# Side-chain substitutions in a minibinder against YqjC

An arginine on a helix of the periplasmic protein YqjC, from Enterobacterales, met aromatic, amide and acidic side chains of an 80-residue minibinder at once. All structures and binding effects described here were computed, and none was measured.

Target sequence: MTFKKTVLLAVTVASLGMMSAAANAAAVTCASKQQSIEEQIQYAQQHNNTHRVAGLQKALSEVKSNCTEAGLRADLQKDVKEKQQKVAERQQELSEAQQTGKTDKISKKEKKLVEAQDELKEAQQALGQ

Starting binder: SPEARQEILYALQDLIYEMPFSFVQQDMFERRLRRVAGASDEEFRDAVRRFIRRMLRFMERHDMDDEEIADALRRILAAL

Computed backbone of the complex, before any changes:
């Protein structure tokens, strides 16, 4: 029930903000996540966006209750390892496609490799690398 | 329009927090939304379409039978 109301109301509400604060590529920690949500609440309150305030307050409570720095860092390290493995898989697939000489296969595998490399870069940034 | 883009971004971010995502998944989706800031209108629309399709697939895979949320996402997708 809450999801339906939040999604519908948020689509109809116009507001400015948060994109500039969210452009930073800093490592993610429970503290930085809490701080980001708190800043978003303050901005939404200043602009009377009560629908966003309610959702952000719930998200803040989830972080305070459920996020631990050790748990989050372990999960981020696991994600980096998984993305490294995916890049290696895509590199092998591209090498195999190159041996066929078929340009459509090569192009498809190149795109898949770029996607995996971007995902690895995202995971490394979240971990702080 | 810039105002419509901002409404869509806020709606999708709010949805990220309402979904049962891990904190790693939340960060992943939030970073993806941020990357389209400053993108061309077509790049923005394409990125949002991909985001919504991933969310709908996630809901299907996890048996999230919330038809009203799925319908709201489909309406956003159709308006792009």
């Amino acid at each position: 029930m809450t999801f339906k109301k939040t999604v519908l109301l948020a689509v109809t509400v116009a507001s400015l903000g948060m994109m500039s604060a969210a452009a930073n590529a800093a490592a993610v920690t429970c503290a930085s996540k809490q701080q980001s949500i708190e800043e978003q609440i303050q901005y939404a309150q200043q602009h009377n966006n009560t629908h966003r305030v309610a959702g952000l307050q719930k998200a803040l409570s989830e972080v305070k209750s459920n996020c631990t720095e050790a748990g989050l860092r372990a999960d981020l390290q696991k994600d980096v390892k998984e993305k490294q493995q995916k890049v290696a898989e895509r590199q092998q697939e591209l090498s195999e496609a190159q041996q066929t000489g078929k340009t459509d296969k090569i192009s498809k595998k190149e795109k898949k490799l770029v996607e995996a490399q971007d995902e690895l870069k995202e995971a490394q940034q979240a971990l702080g690398q | 329009s810039p105002e419509a883009r901002q409404e869509i971004l806020y709606a999708l971010q709010d949805l990220i927090y309402e979904m049962p995502f891990s904190f790693v998944q939340q960060d992943m989706f939030e970073r993806r939304l941020r990357r389209v800031a400053g993108a061309s209108d077509e790049e923005f629309r394409d990125a949002v379409r991909r985001f919504i399709r991933r969310m709908l697939r996630f809901m299907e895979r996890h048996d999230m039978d919330d038809e009203e949320i799925a319908d709201a996402l489909r309406r956003i997708l159709a308006a792009l």

That arginine, target R52, faced Y10, Q13 and D14 on binder helix 1. Binder helix 2 ran from F23, near target K33, to R32 and R35, beside target E122. Each mutant was built on, and compared with, the current lead, initially the starting binder.

## The contact faces of helices 1 and 2

The model output for Y to W at position 10 with F to Y at position 23 was improved binding. The pose shifted, and on helix 1, W10 kept the contact with target R52 but left target L16. On helix 2, Y23 still lay against target K33, V63 and C67, gave up N66, and formed a hydrogen bond to the backbone of target E62, which phenylalanine's side chain cannot do. Binder Y17 also gained a hydrogen bond to target Q40. Neither substitution could be credited alone, and both were carried forward.

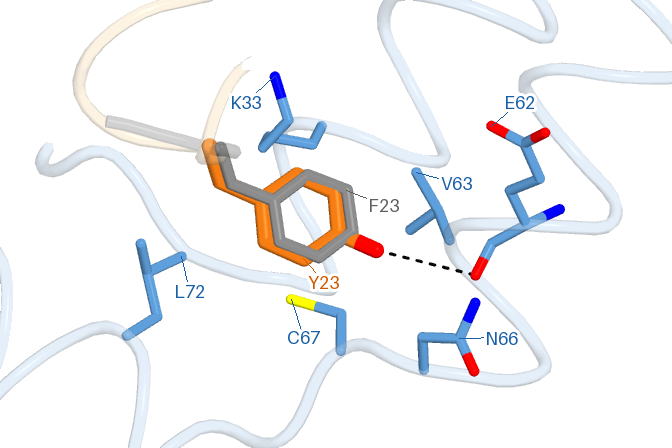
F to Y at position 23 among target K33, E62, V63 and C67, with the old side chain gray, the new one orange and target residues blue. Only one of the repeated predictions is pictured each time, with dashes for its possible hydrogen bonds; a bond that most other predictions lack is treated as absent in the text.

The mutant with E to D at position 30 and R to W at position 35 was predicted to bind far worse. On helix 2, E30 had grazed target K33 and R35 had formed a salt bridge with target E122. The binder adopted a different pose, in which neither replacement held a contact. Losing a positive charge opposite the glutamate probably contributed.

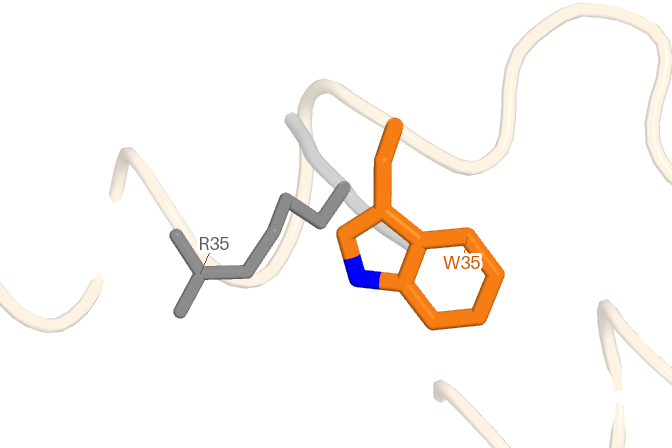
R to W at position 35, with the old binder overlaid on the new pose and no target residue near enough to draw.

W to D at position 10 with Q to H at position 13 amounted to a large downgrade in predicted binding. In a shifted pose, D10 added a salt bridge to target R52, and H13 hydrogen-bonded to target Q40 and R52, which Q13 had only brushed. These gains did not explain the result. The broad indole may have suited the arginine's flat guanidinium group better than a small acid did.

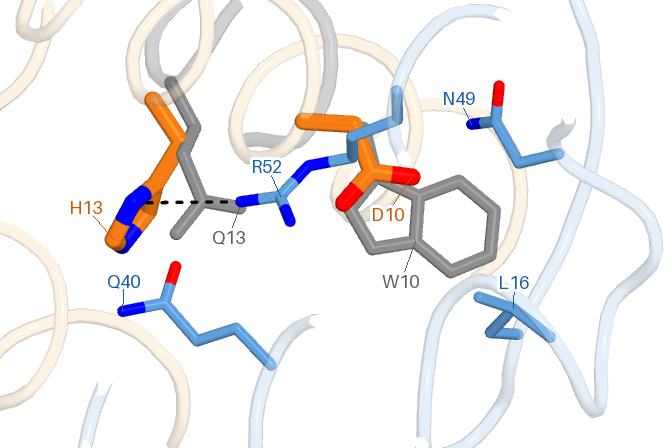
W to D at position 10 and Q to H at position 13 near target Q40 and R52, with the old binder overlaid on the new pose.

The mutant carrying Y to M at position 17 and R to Y at position 31 was expected to lose much of its affinity. No reliable pose emerged. In the lead, Y17 on helix 1 had covered target L56 and A59 while hydrogen-bonding to Q40, a dual role that methionine is poorly equipped to fill. R31 on helix 2 had rested against target E122, and its charge was lost too.

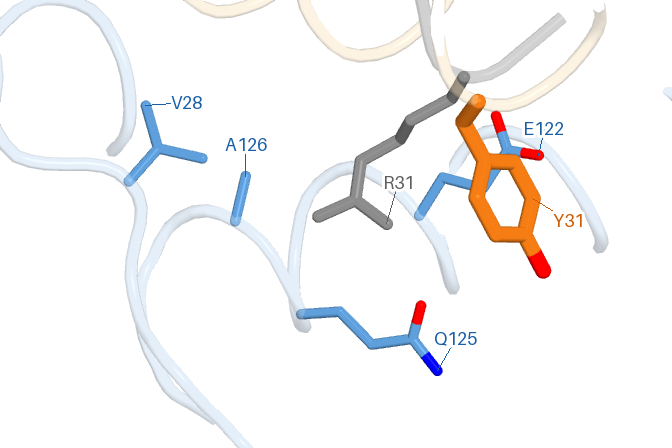
R to Y at position 31 near target V28, E122 and A126, with the mutant overlaid on the lead's pose.

Predicted binding under Q to N at position 13, R to K at position 31 and R to P at position 54 was impaired. N13 hydrogen-bonded to target Q40, but K31 only skimmed target E122, and P54 lost a faint contact with target E115. The pose moved, taking binder Y23 off target V63. Proline may also have distorted helix 3, where it sat.

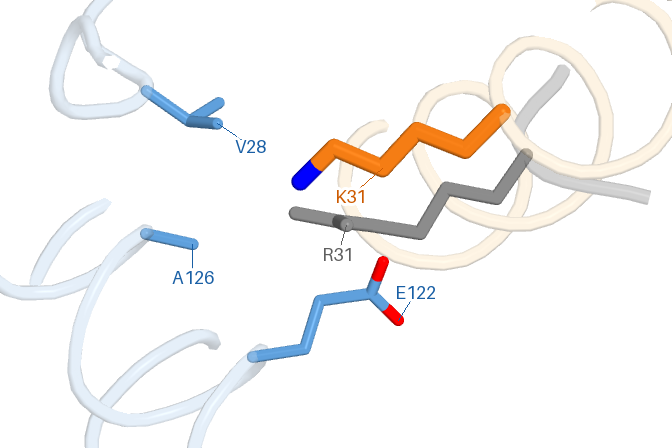
R to K at position 31 near target V28, E122 and A126, with the old binder overlaid on the new pose.

## Helix 2 and neighboring helix 3

The model output for Y to K at position 23, E to S at position 30 and R to M at position 54 was severely impaired binding. The complex could not be placed with confidence. E30 and R54 had made only marginal contacts, so the tyrosine was the likeliest loss: lysine would remove the ring from target V63 and C67 and bring a like charge toward target K33.

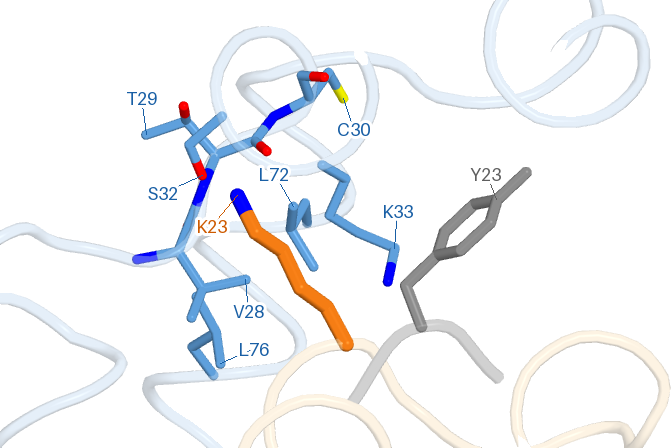
Y to K at position 23 near target V28, K33 and L72, with the mutant overlaid on the lead's pose.

The mutant with V to M at position 24 and R to H at position 54 bound far worse in the prediction. V24, early in helix 2, had nestled against target D75, L76 and D79. In the shifted pose M24 retained L76 and D79 but not D75, and H54 made no stable contact. A compact side chain may fit position 24 best, although these small contact changes hardly explained so large a decline.

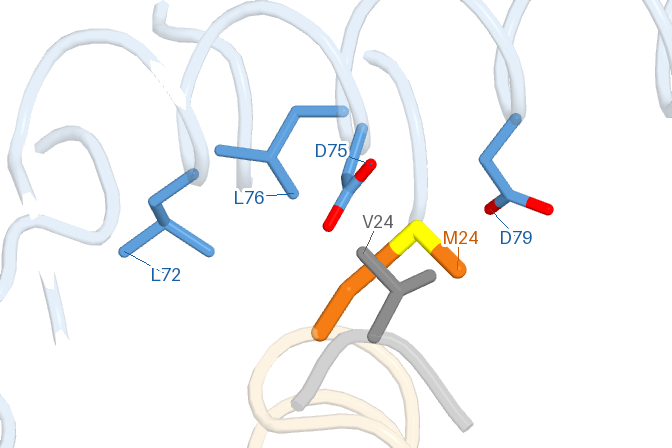
V to M at position 24 beside target L72, D75, L76 and D79.

E to I at position 30 with R to E at position 31 was a steep downgrade to modelled binding. No dependable pose was found. The substitutions removed an acid near target K33 and put one where arginine had leaned on target E122, so both plausibly worsened the charge match.

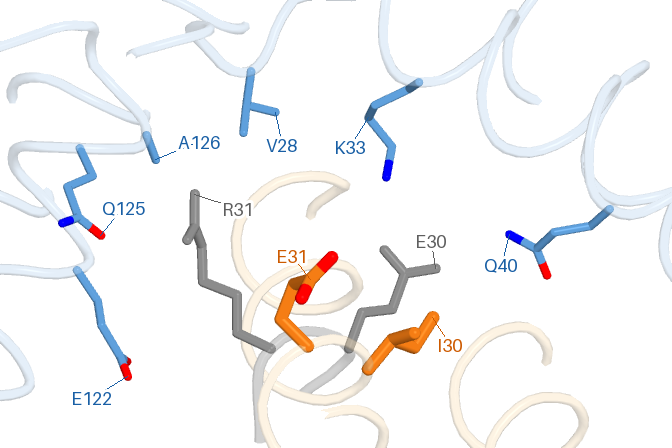
E to I at position 30 and R to E at position 31 near target K33 and E122, with the mutant overlaid on the lead's pose.

The mutant carrying R to A at position 31 and R to M at position 32 was predicted to lose affinity. A31 scarcely reached target E122, and uncharged M32 lost the salt bridge to target E119. As the pose shifted, binder R54 paired with that glutamate and W10 reached target H47, perhaps partly offsetting the missing charges on helix 2.

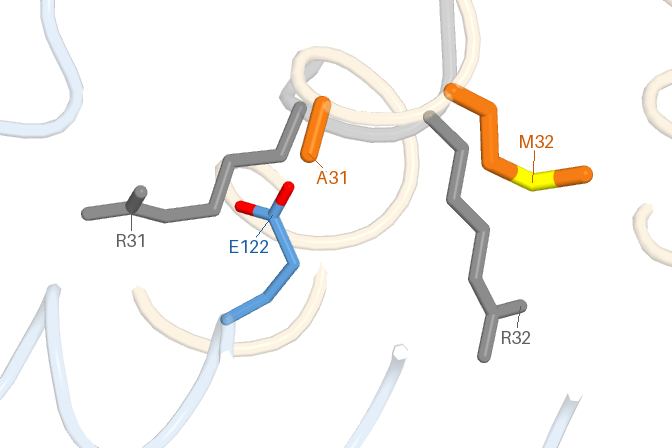
R to A at position 31 and R to M at position 32 beside target E122, with the old binder overlaid on the new pose.

Computed binding under E to S at position 30, R to V at position 32 and R to K at position 35 was greatly impaired. The model settled on no trustworthy arrangement. R32 and R35 had formed salt bridges with target E119 and E122, respectively. Valine could not replace the former, and keeping a positive charge at position 35 was not enough to rescue the combination.

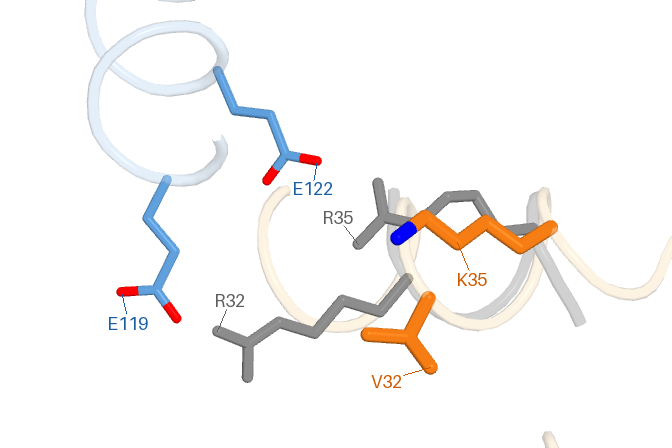
R to V at position 32 and R to K at position 35 near target E119 and E122, with the mutant overlaid on the lead's pose.

The model output for V to R at position 24 with E to Q at position 30 was much weaker binding. The pose was left undetermined. Target D75 and D79 might seem to invite an arginine, but valine had also contacted L76 there, and the long side chain may not have fitted. Glutamine meanwhile removed the negative charge near target K33.

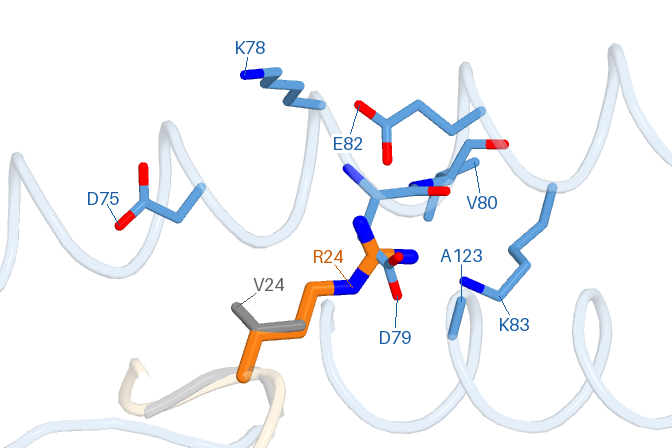
V to R at position 24 near target D75, K78 and D79, with the mutant overlaid on the lead's pose.

## Helix 1 and the periphery

The mutant with S to G at position 1 and Q to N at position 13 was predicted to bind better. Neither residue at the binder's N terminus held a contact. The shorter amide at position 13 replaced glancing contacts with a hydrogen bond to target R52 and packing against M19. In the adjusted pose, binder Y17 reached target I37, while binder R32 and R54 gained salt bridges to target E122 and E119, respectively. Asparagine had appeared earlier in a poorer mutant, suggesting that its value depended on the accompanying substitutions. This mutant became the current lead.

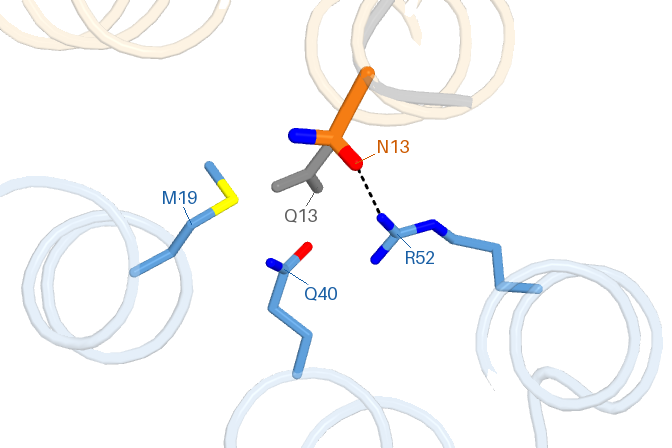
Q to N at position 13 among target M19, Q40 and R52, with the old binder overlaid on the new pose.

M to I at position 28, R to E at position 34 and D to T at position 66 together upgraded predicted binding. On helix 2, I28 remained at the fringe of target E122, now also near D79, and E34 lost the arginine's faint contacts with target S20 and N24. Loop position 66 had no lasting contact before or after. Elsewhere, binder W10 settled against target H47 and N13 against target R52, while binder R32 lost its bridge to target E119 but packed against E122. The benefit therefore seemed indirect, and all three substitutions were retained.

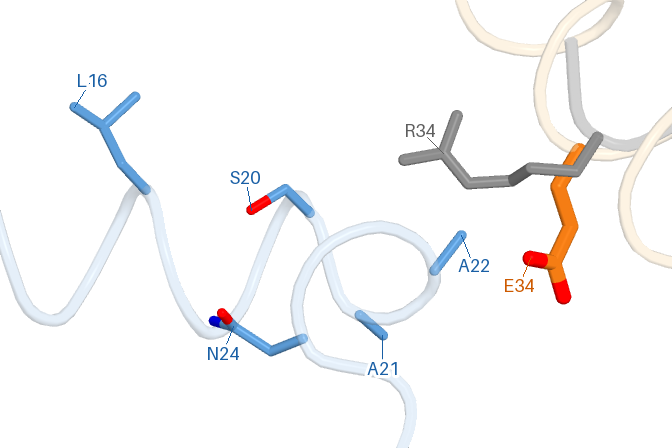
R to E at position 34 near target S20, A22 and N24.

## Aromatic and charged contacts across the helices

The mutant carrying Y to L at position 23, Q to Y at position 26 and I to Y at position 28 was expected to lose affinity heavily. L23 touched target C67 and L72 but gave up K33, V63 and the tyrosine's hydrogen bonding to E62. Y26 lost the glutamine's hydrogen bond to target K33. Y28 gained one to target E119, and binder R32 and R35 paired with target D118 in the shifted pose, but this apparently did not compensate for loosening the start of helix 2.

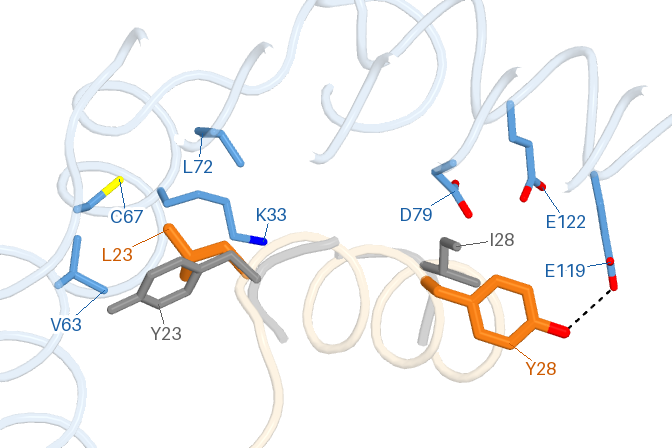
Y to L at position 23 and I to Y at position 28 with target K33, V63, C67, L72 and E119.

Predicted binding under Q to E at position 26 with R to Y at position 31 was sharply impaired. No credible pose was obtained. Glutamate might have been expected to pair with target K33, the hydrogen-bond partner of Q26, and R31 now only brushed residues such as target V28 and A126. The contacts thus offered little explanation, although the earlier mutant containing Y31 had fared similarly.

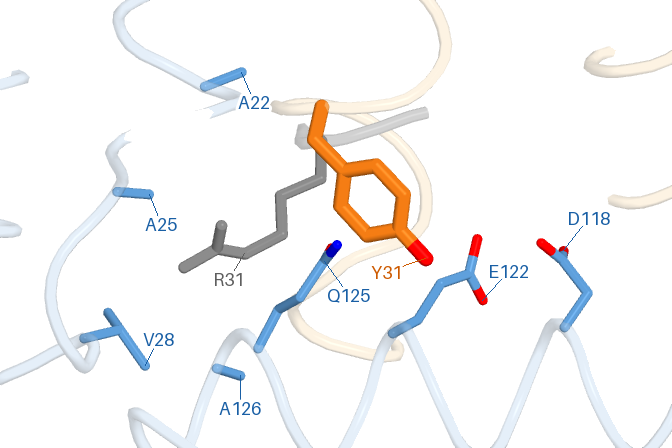
R to Y at position 31 near target V28, Q125 and A126, with the mutant overlaid on the lead's pose.

The model output for R to P at position 32, E to L at position 34 and R to K at position 54 was strongly impaired binding. P32 lost the salt bridge to target E122 and may have disrupted helix 2. K54, although still positive, did not keep the arginine's bridges to target D118 and E122. L34 found target S20, but the pose shifted and binder W10 left target Y43.

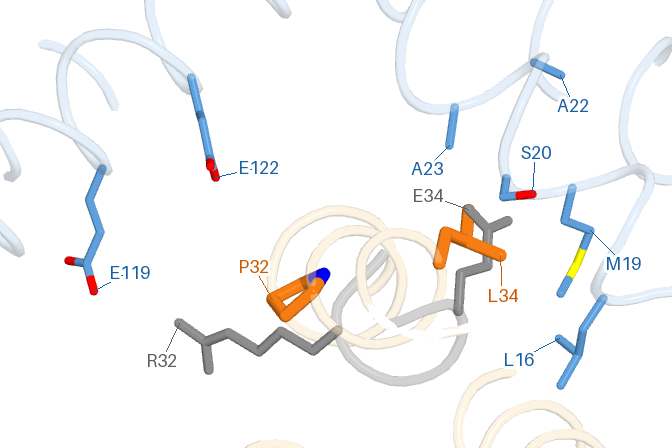
R to P at position 32 and E to L at position 34 with target S20, E119 and E122, the old and new side chains shown together.

The mutant with W to Y at position 10, D to Y at position 14 and R to M at position 31 was modelled as binding far worse. In a shifted pose, Y10 stayed on target R52 and reached V7 and N49, but abandoned Y43 and H47. Y14 exchanged a salt bridge with target R52 for packing alone, and binder N13 no longer packed there. M31 made closer contact with target Q125 and A126, which presumably could not offset the losses around the arginine.

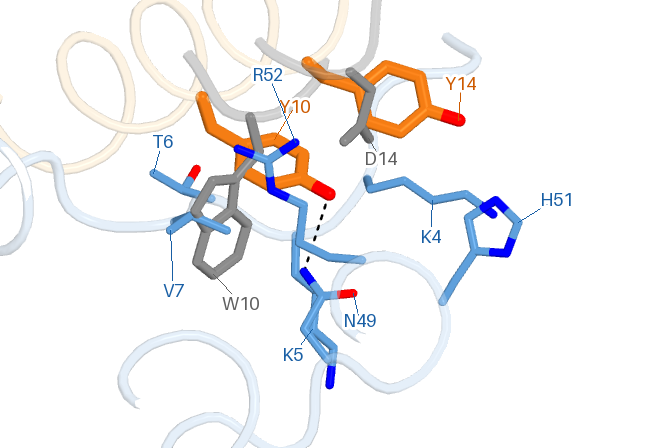
W to Y at position 10 and D to Y at position 14 near target V7, N49 and R52.

## The interface as a whole

The best design combined G1, W10, N13, Y23, I28, E34 and T66. It had a confidently modelled interface and was predicted to bind far better than the starting binder.

Final binder: GPEARQEILWALNDLIYEMPFSYVQQDIFERRLERVAGASDEEFRDAVRRFIRRMLRFMERHDMDTEEIADALRRILAAL

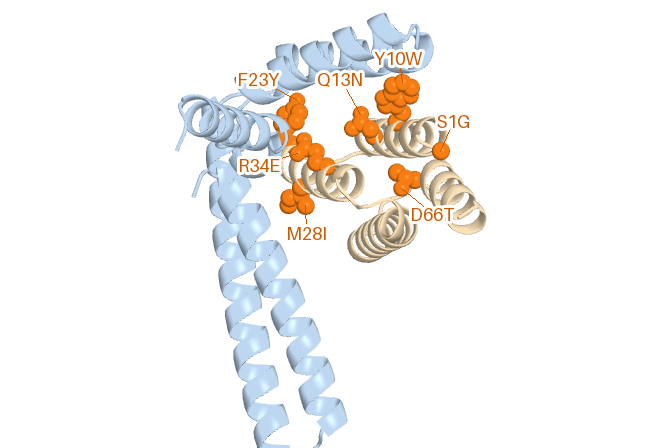
The final complex, with the target pale blue, the binder pale orange and side chains that differ from the start as orange spheres.

Because substitutions were always combined, preferences at single positions remained inferences. Around target R52, the predictions favored a large aromatic at binder position 10 that also reached target Y43 and H47, a short amide at 13 and an acid at 14. They favored tyrosines that both packed and hydrogen-bonded: binder Y17 at target I37, Q40, L56 and A59, and binder Y23 at target K33, E62, V63 and C67. A compact valine at binder position 24 suited target L76 and its flanking aspartates. Binder Q26 and E30 supplied a hydrogen bond and a salt bridge to target K33, and arginines at binder positions 32, 35 and 54 matched the acidic patch around target D118 and E122.

The predictions disfavored non-aromatic replacements at binder positions 10, 17 and 23, long side chains at 24, prolines at helical positions 32 and 54, and loss of the charges facing target K33, R52 and E122. Every mutant that replaced binder E30 or R31 was also predicted to bind worse, so both appeared worth keeping even where their contacts looked faint.